# Editing a minibinder against an X8 domain protein

A lone tyrosine, set in a loop, is the only aromatic residue at the site studied here, on an X8 domain-containing protein from a flowering plant (Magnoliopsida).

Target sequence: MANKAALALPLWLLLLSFTSETLLMVHGQEQKTWCVAKPSTEAAALQGILDYACSQVDCSIMEKGCPCSLPDNLINRASIAMNLYYQANGRNRWNCIFRNSALVVVTDPSYGKCIYA

Starting minibinder, 75 residues: QEFTEEEKKEYTQGLEVAYKILIEQGGDPNDPEVKEAKKLIEEAKKNGISPEQFQEIFEILNFKMIEVEKAQEQQ

Predicted structure:
């Protein structure tokens, strides 16, 4: 875009524009992340995670008629619950371990009307 | 056993999210199976999605994600 204008005077401005990756690295911890279940996680483990997380935080967004009640499958419910727990505890990495059953993601996992915390 | 129109939209969006997470986690967008899943998702966006099609795409994405998980464990 600014090829012809950038040859002498505004070069440092163009370089600053191309260093946005460095700024992202400096602010990496401030980038919002979510905690979701690994697809390889067994059903019993998913159920245990769901029960534990919902004993610690308010899981009412998954109640019948609420935005996150569907799809009604275990991996989806466990992912919503573990993320609620993760967010409620300040997004610390150790709150997204769940015995190696969880992934930290930077993609917003929200879908339809179900907005992940 | 058909999805409602709203379910079709929401579940197709969920597959798009799962695809994005797969790529974010190191999945190869040039892998033939990953490309097939992407193609099927794009078709579902245009034509709607059946439960059988949803299950097919979901299984592909999960299989590839498990491959990524295993590769990460060996590094």
């Amino acid at each position: 875009m600014a090829n012809k204008a950038a040859l002498a005077l505004p070069l440092w401005l163009l370089l600053l524009s191309f260093t946005s990756e460095t700024l992202l690295m400096v602010h990496g911890q401030e980038q919002k992340t979510w905690c979701v279940a690994k697809p390889s996680t067994e059903a019993a483990a998913l159920q245990g995670i769901l029960d534990y997380a919902c004993s610690q935080v308010d899981c009412s967004i998954m109640e019948k008629g609420c935005p996150c009640s569907l799809p009604d499958n275990l991996i989806n419910r466990a992912s919503i619950a573990m993320n609620l727990y993760y967010q409620a505890n300040g997004r610390n990495r150790w709150n997204c371990i769940f015995r190696n059953s969880a992934l930290v993601v930077v993609t917003d996992p929200s879908y339809g009307k179900c907005i992940y915390a | 056993q058909e999805f409602t129109e709203e379910e079709k939209k929401e579940y197709t969006q969920g597959l798009e999210v799962a695809y994005k997470i797969l790529i974010e986690q190191g999945g190869d967008p040039n892998d033939p199976e990953v490309k097939e899943a992407k193609k099927l998702i794009e078709e579902a966006k245009k034509n709607g999605i059946s439960p059988e099609q949803f299950q097919e795409i979901f299984e592909i994405l999960n299989f590839k994600m498990i491959e990524v998980e295993k590769a990460q464990e060996q590094q």

All structures and binding outcomes here are a computer model's predictions, not measurements. Each trial edits the parent, meaning the best design so far, and the edits are dropped unless said to be kept. Edited residues belong to the binder, and the residues they touch belong to the target.

1. Gln13, in the binder's first helix, hydrogen-bonds to the backbone of Gly112, and Met65, in its third, rests on Pro39 and Leu103. What do Gln13→Arg and Met65→Phe do? Predicted affinity falls sharply. The model cannot place the binder reliably, so no contacts show which edit is responsible.

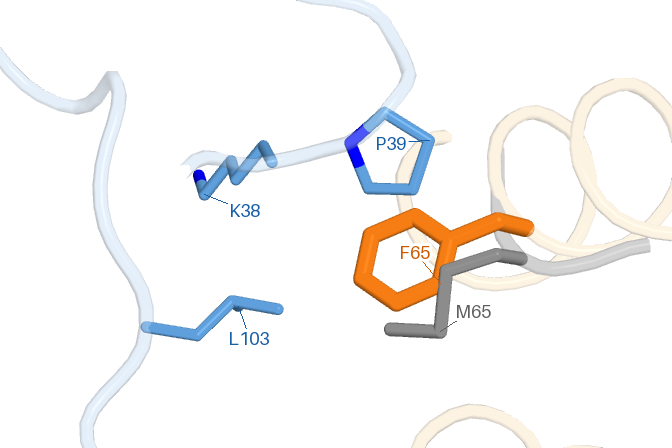
Met65→Phe beside Lys38, Pro39 and Leu103, with the old side chain gray, the new one orange and target residues blue. Here and below, any dashes link polar atoms that lie close in one sampled model; a bond that most other predictions lack is treated as absent in the text.

2. Glu24, in the first helix, lies against Val105 and Val106 and hydrogen-bonds to Thr107 and the backbone of Val106 and Thr107. Glu69, in the third, touches Lys38 and hydrogen-bonds to Ser40. How do Glu24→Lys and Glu69→Gln fare? They come out far behind in the prediction. No dependable pose emerges, perhaps because lysine cannot accept the hydrogen bonds that glutamate does.

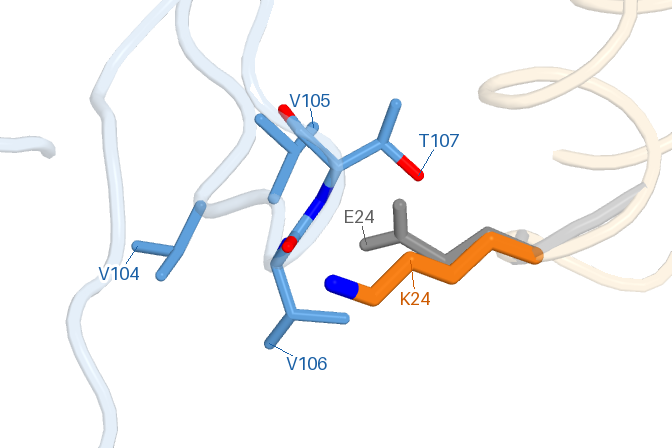
Glu24→Lys laid onto the parent's pose, beside target residues Val104 to Thr107.

3. Asn62, in the third helix, touches Pro39, next to Glu69's partners Lys38 and Ser40. What follows from Asn62→Ile and Glu69→Trp? The design is far less likely to bind, by the model. Its placement is uncertain, and a bulky ring may be a poor substitute for an acid beside lysine and serine.

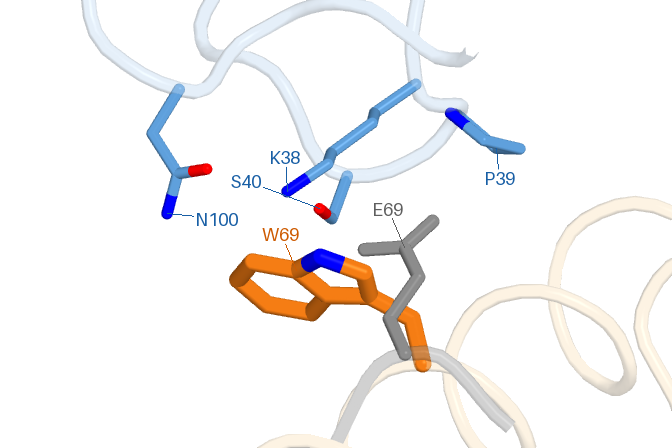
Glu69→Trp near the target's Lys38, Pro39, Ser40 and Asn100.

4. What about Asn62→Gln and Glu69→Met, at the same contacts with Lys38, Pro39 and Ser40? The pair is predicted to be strongly deleterious. Again no pose can be trusted. Methionine is flexible, which hints that losing the acid matters more than adding bulk.

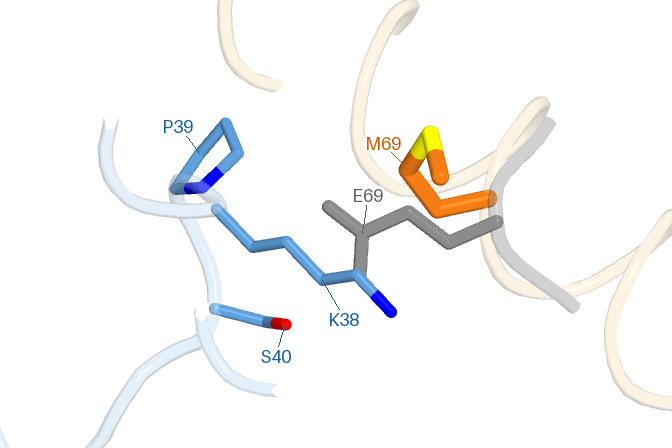
Glu69→Met beside the target's Lys38, Pro39 and Ser40.

5. In the first helix, Glu10 touches Gly112 and Gln13 bonds to that glycine's backbone. What do Glu10→Ile and Gln13→His do? Predicted affinity rises, and both edits are kept. Both new side chains meet Tyr111, and His13 preserves the backbone bond. Covering the tyrosine's ring probably helps, though neither edit can be credited alone.

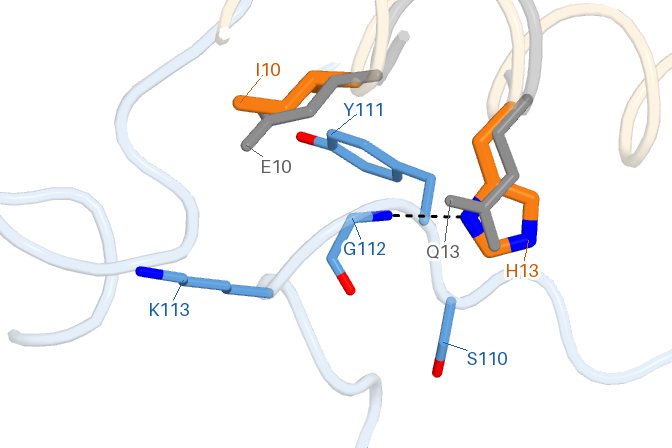
Gln13→His and Glu10→Ile along target residues Ser110 to Lys113.

6. Glu24 holds the stretch from Val105 to Thr107, while Glu73, in the third helix, only grazes Lys38 and Asn100. How do Glu24→His and Glu73→Met fare? They are expected to hurt badly. The model finds no convincing arrangement, plausibly because histidine cannot reproduce the carboxylate's hydrogen bonds.

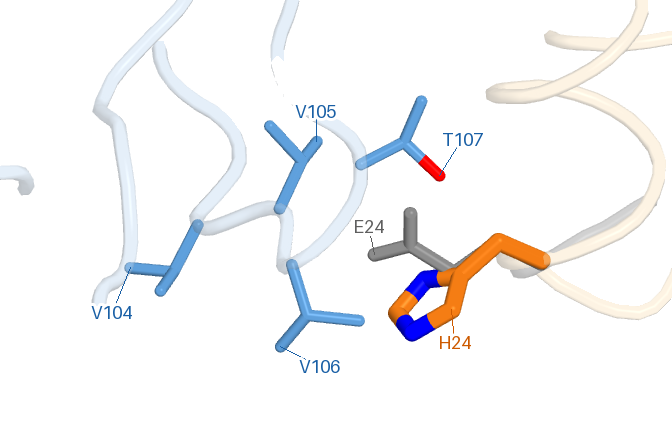
Glu24→His laid onto the parent's pose, beside target residues Val104 to Thr107.

7. Gly14, in the first helix, scarcely reaches Tyr111, and Asn62 rests on Pro39. What comes of Gly14→Phe and Asn62→Asp? The design comes out ahead in the prediction, and both edits are kept. Phe14 lies against Pro71, Asn76 and Tyr111, while Asp62 stays on Pro39. The binder's Ile21 also gains Pro109, and its Phe54 gains Pro71. The new ring probably fills space that glycine left empty.

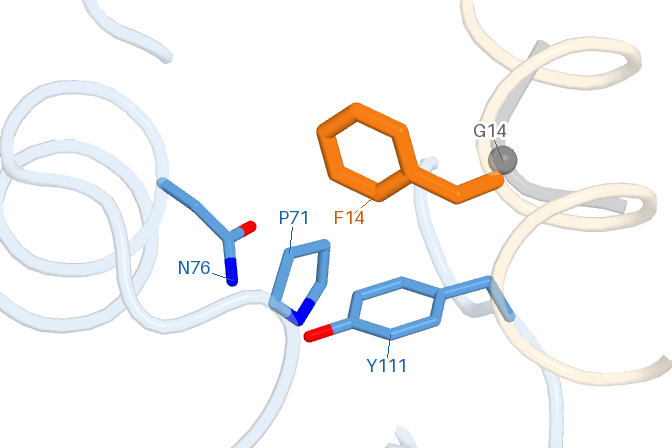
Gly14→Phe among the target's Pro71, Asn76 and Tyr111.

8. Glu24 bonds to Val106 and Thr107, Ile66 in the third helix covers Pro39 and Ser40, and Glu73 skims Lys38 and Asn100. What do Glu24→Ser, Ile66→Leu and Glu73→Phe do? Predicted affinity falls steeply. The binder has no reliable position. Serine may be too short to make glutamate's bonds, though the other edits could contribute.

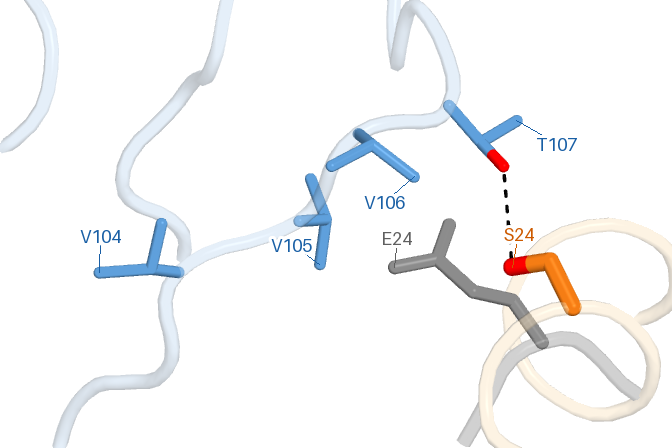
Glu24→Ser facing target residues Val104 to Thr107.

9. Phe14 spans Pro71, Asn76 and Tyr111, and Gln25, in the same helix, hydrogen-bonds to the backbone of Val104. What about Phe14→Leu and Gln25→Val? The design is less likely to bind, by the model. Leu14 retains Pro71 and Tyr111 but misses Asn76, Val25 makes no lasting contact, and the binder's Phe54 leaves Pro71. Either looser packing or the lost bond could explain it.

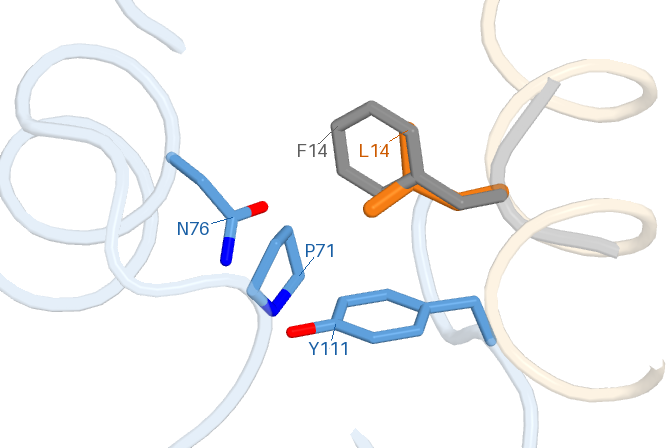
Phe14→Leu among the target's Pro71, Asn76 and Tyr111.

10. His13 touches Tyr111 and bonds to Gly112, next to Phe14 on Pro71, Asn76 and Tyr111. How do His13→Gln and Phe14→Glu fare? They come out far behind in the prediction. Gln13 retains the bond, but Glu14 touches only Pro71, and neither covers Tyr111. Elsewhere the binder loses contacts with Leu70, Pro71 and Pro109 and gains others with Leu103 and Thr107. A charge is probably costly in the largely nonpolar space the ring occupied.

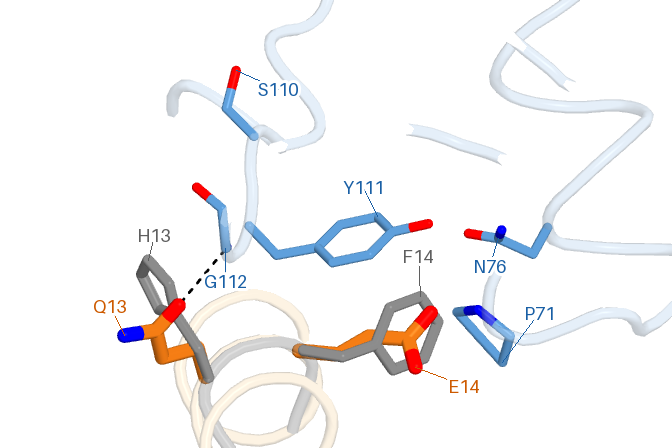
Phe14→Glu and His13→Gln near the target's Pro71, Asn76, Tyr111 and Gly112.

11. With the same two residues covering Tyr111 and reaching Gly112, Pro71 and Asn76, what do His13→Leu and Phe14→His do? They are predicted to be strongly deleterious. Leu13 touches Tyr111 but loses the backbone bond. His14 meets Pro71 and Tyr111 and hydrogen-bonds to Asn76, and the binder's Ile10 gains Leu70. These gains apparently cannot offset the lost bond, the more polar ring, or both.

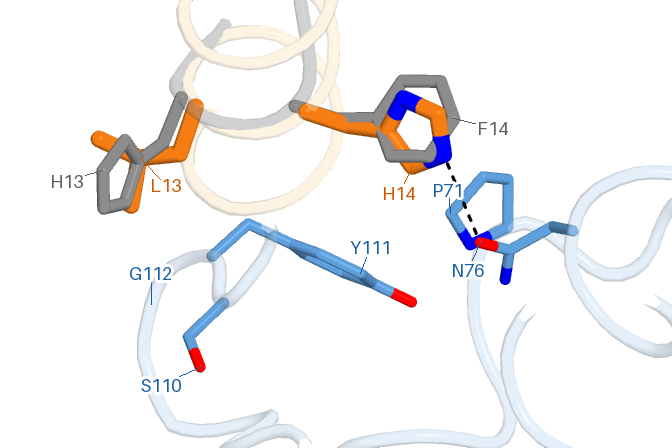
Phe14→His and His13→Leu near the target's Pro71, Asn76, Tyr111 and Gly112.

12. Ile10 and His13 lie on Tyr111, His13 bonds to Gly112, and Phe58 in the third helix brushes Asn73 and Ile75. What follows from Ile10→Ala, His13→Gln and Phe58→Leu? The design is more likely to bind, by the model, and all three are kept. Gln13 preserves both of histidine's interactions, while Ala10 and Leu58 only graze the target. The binder's Lys20 gains Thr107, its Met65 gains Leu103, and its Ile21 trades Pro109 for Val105. Smaller side chains may let the helices settle more favorably.

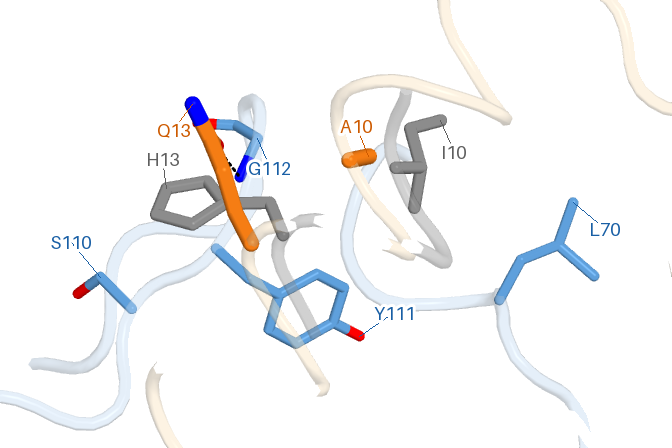
His13→Gln and Ile10→Ala near the target's Leu70, Ser110, Tyr111 and Gly112.

13. Phe14 bridges Pro71, Asn76 and Tyr111, and Ile21, two turns along, rests on Val105 and Thr107. What about Phe14→Val and Ile21→Val? Predicted affinity falls sharply. Val21 retains both partners, but Val14 reaches only Tyr111, and the binder's Phe54 loses Pro71. An underfilled space at position 14 is the likelier cause.

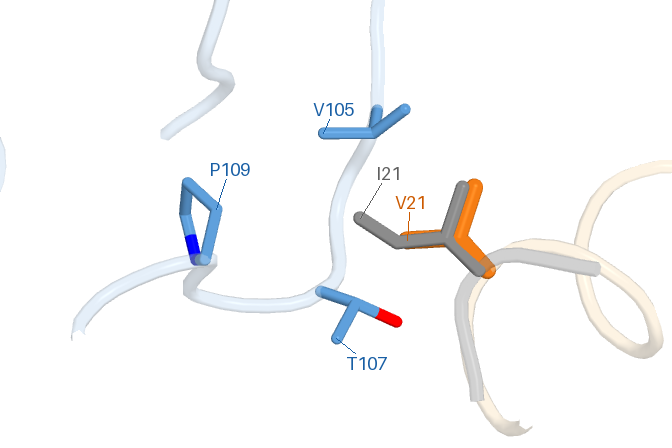
Ile21→Val beside the target's Val105, Thr107 and Pro109.

14. Phe14 sits among Pro71, Asn76 and Tyr111, and Glu24 bonds to Val106 and Thr107. How do Phe14→Asp and Glu24→Asp fare? They are expected to hurt greatly. The model cannot settle on a pose. One aspartate puts a charge in the ring's place, and the other may fall short of glutamate's partners.

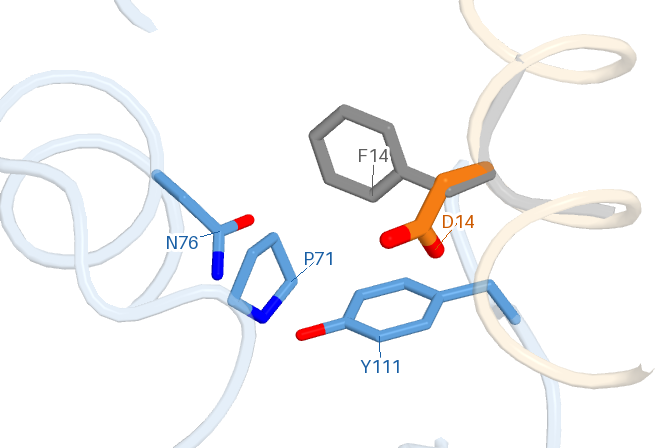
Phe14→Asp laid onto the parent's pose, among the target's Pro71, Asn76 and Tyr111.

15. Gln13 touches Tyr111 and bonds to Gly112, while Glu69 touches Lys38 and bonds to Ser40. What do Gln13→Ala and Glu69→Pro do? The design is far less likely to bind, by the model. Ala13 retains only Tyr111, and Pro69 has no stable partner. Among other shifts, the binder's Glu6 loses its salt bridge to Lys113. The missing polar bonds probably matter, and proline may also distort the helix.

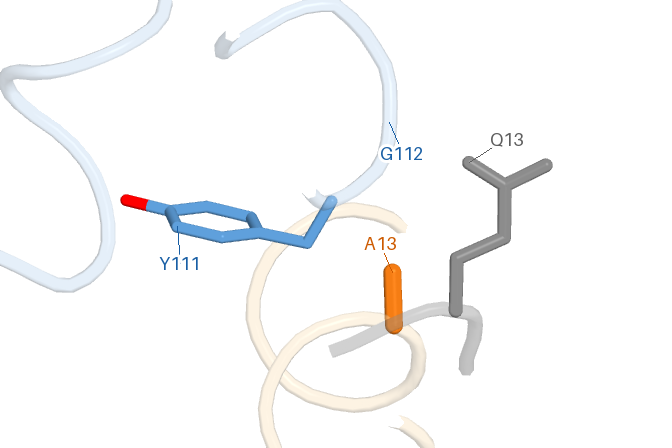
Gln13→Ala beside the target's Tyr111 and Gly112.

16. Ala10 lightly brushes Tyr111 and Gly112, and Asp62 rests on Pro39. What comes of Ala10→Asn and Asp62→Asn? The pair is predicted to be about neutral, and the parent stays. Asn10 touches Gly112, and Asn62 remains on Pro39. The charge at 62 seems dispensable, which suggests, without proving, that Phe14 drove the gain in trial 7.

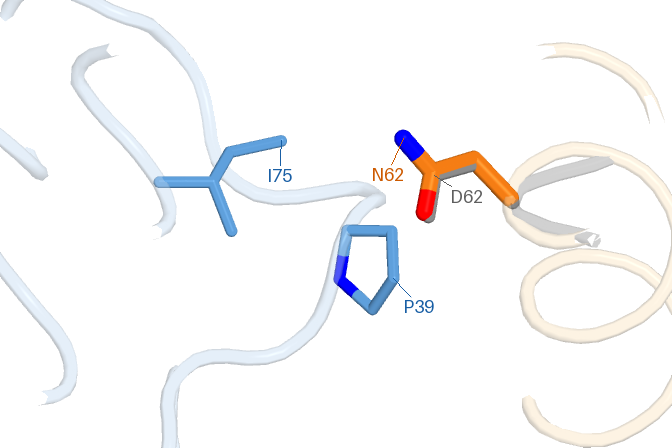
Asp62→Asn near the target's Pro39 and Ile75.

17. Ala10 skims Tyr111 and Gly112, Gln13 engages both, and Ile21 lies on Val105 and Thr107. What about Ala10→Val, Gln13→Lys and Ile21→Tyr? They come out far behind in the prediction. The binder takes a different pose, with Val10 on Pro71 and Tyr111, Lys13 along Pro109 to Tyr111, and Tyr21 along Leu103 to Val105. The bond to Gly112 is gone, and the larger side chains may not fit the parent's arrangement.

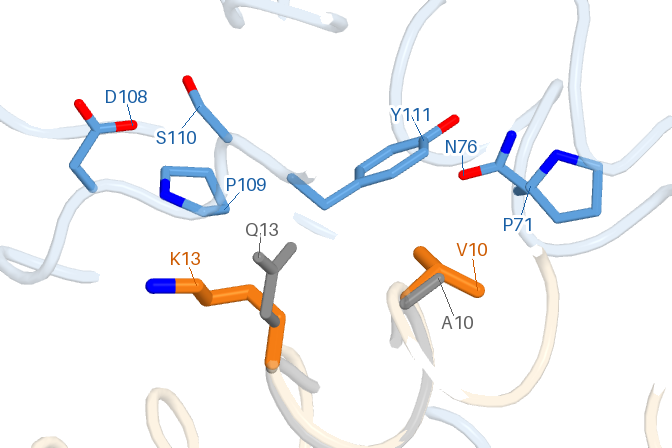
Gln13→Lys and Ala10→Val near the target's Pro71, Pro109, Ser110 and Tyr111, with the parent laid onto the new pose.

18. Glu69 meets Lys38 and Ser40, and Glu73 hardly reaches Asn100. How do Glu69→Arg and Glu73→Pro fare? Predicted affinity falls steeply. Arg69 brings a positive charge close to Lys38, Pro73 makes no lasting contact, and distant losses include the salt bridge to the target's Lys113. Repulsion is a likely cause, perhaps compounded by proline in a helix.

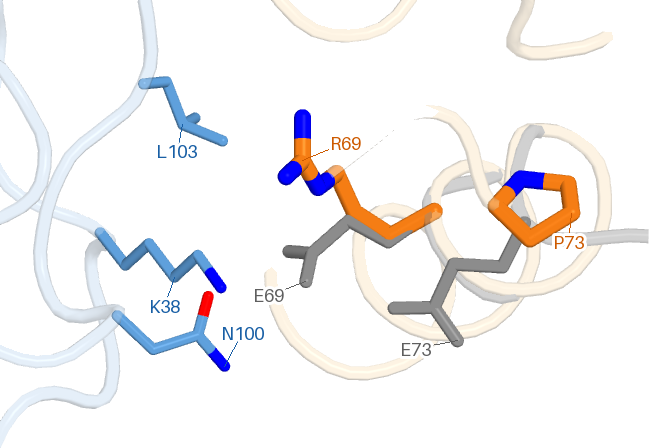
Glu69→Arg and Glu73→Pro near the target's Lys38, Asn100 and Leu103, with the parent laid onto the new pose.

19. Glu7, in the first helix, grazes Leu70, and Gln13 touches Tyr111 and bonds to Gly112. What do Glu7→Tyr and Gln13→Asn do? They are expected to hurt. Tyr7 rests on Leu70 and Asn13 retains both interactions, although the binder's Ile21 loses Val105. The contacts do not clearly explain the result.

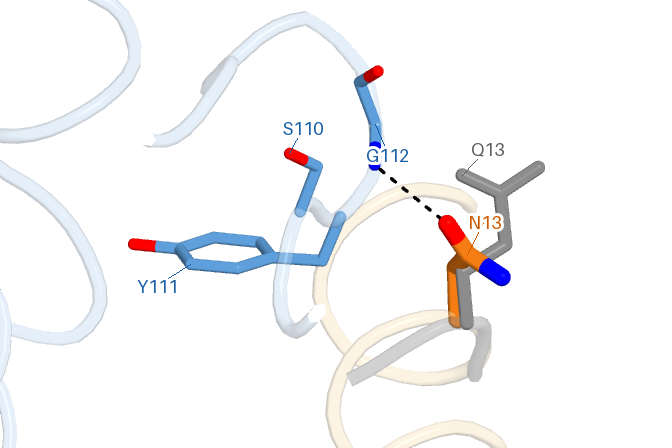
Gln13→Asn beside the target's Ser110, Tyr111 and Gly112.

The best design is the one from trial 12, far ahead of the start in the prediction and with a confidently modelled interface. Its net edits are Glu10→Ala, Gly14→Phe, Phe58→Leu and Asn62→Asp.

Final sequence: QEFTEEEKKAYTQFLEVAYKILIEQGGDPNDPEVKEAKKLIEEAKKNGISPEQFQEILEILDFKMIEVEKAQEQQ

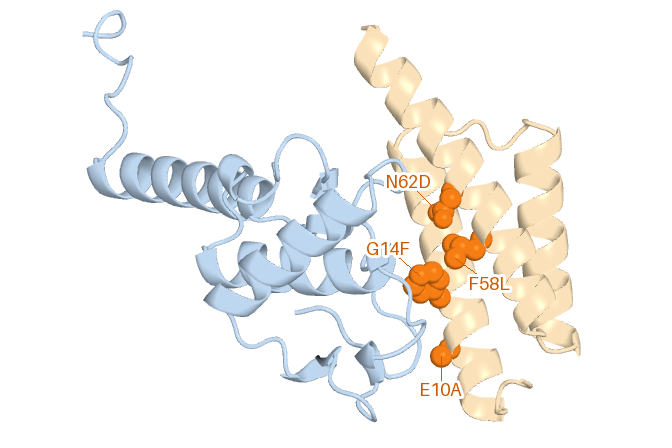
The final complex, with the target pale blue, the binder pale orange and side chains that differ from the start as orange spheres.

Because edits always came in groups, the preferences at single positions are inferences. On the binder's first helix, the predictions favor a large nonpolar ring at 14, set among the target's Pro71, Asn76 and Tyr111. They favor glutamine or histidine at 13 to bond with the backbone of Gly112, and glutamate at 24 to bond with Val106 and Thr107. The binder's Tyr11, Val17, Lys20 and Ile21 add packing, Glu6 a salt bridge and Gln25 another backbone bond. On the third helix, they favor glutamate at 69 beside the target's Lys38 and Ser40, with the binder's Met65 and Ile66 covering Pro39 and its Phe54 on Pro71. Binder positions 10 and 62 appear more tolerant.

The predictions disfavor small, polar or charged side chains at 14, losing the hydrogen bond at 13, and replacing the glutamate at 24 or 69. Positive charge near the target's Lys38 and proline in the binder's third helix also look best avoided.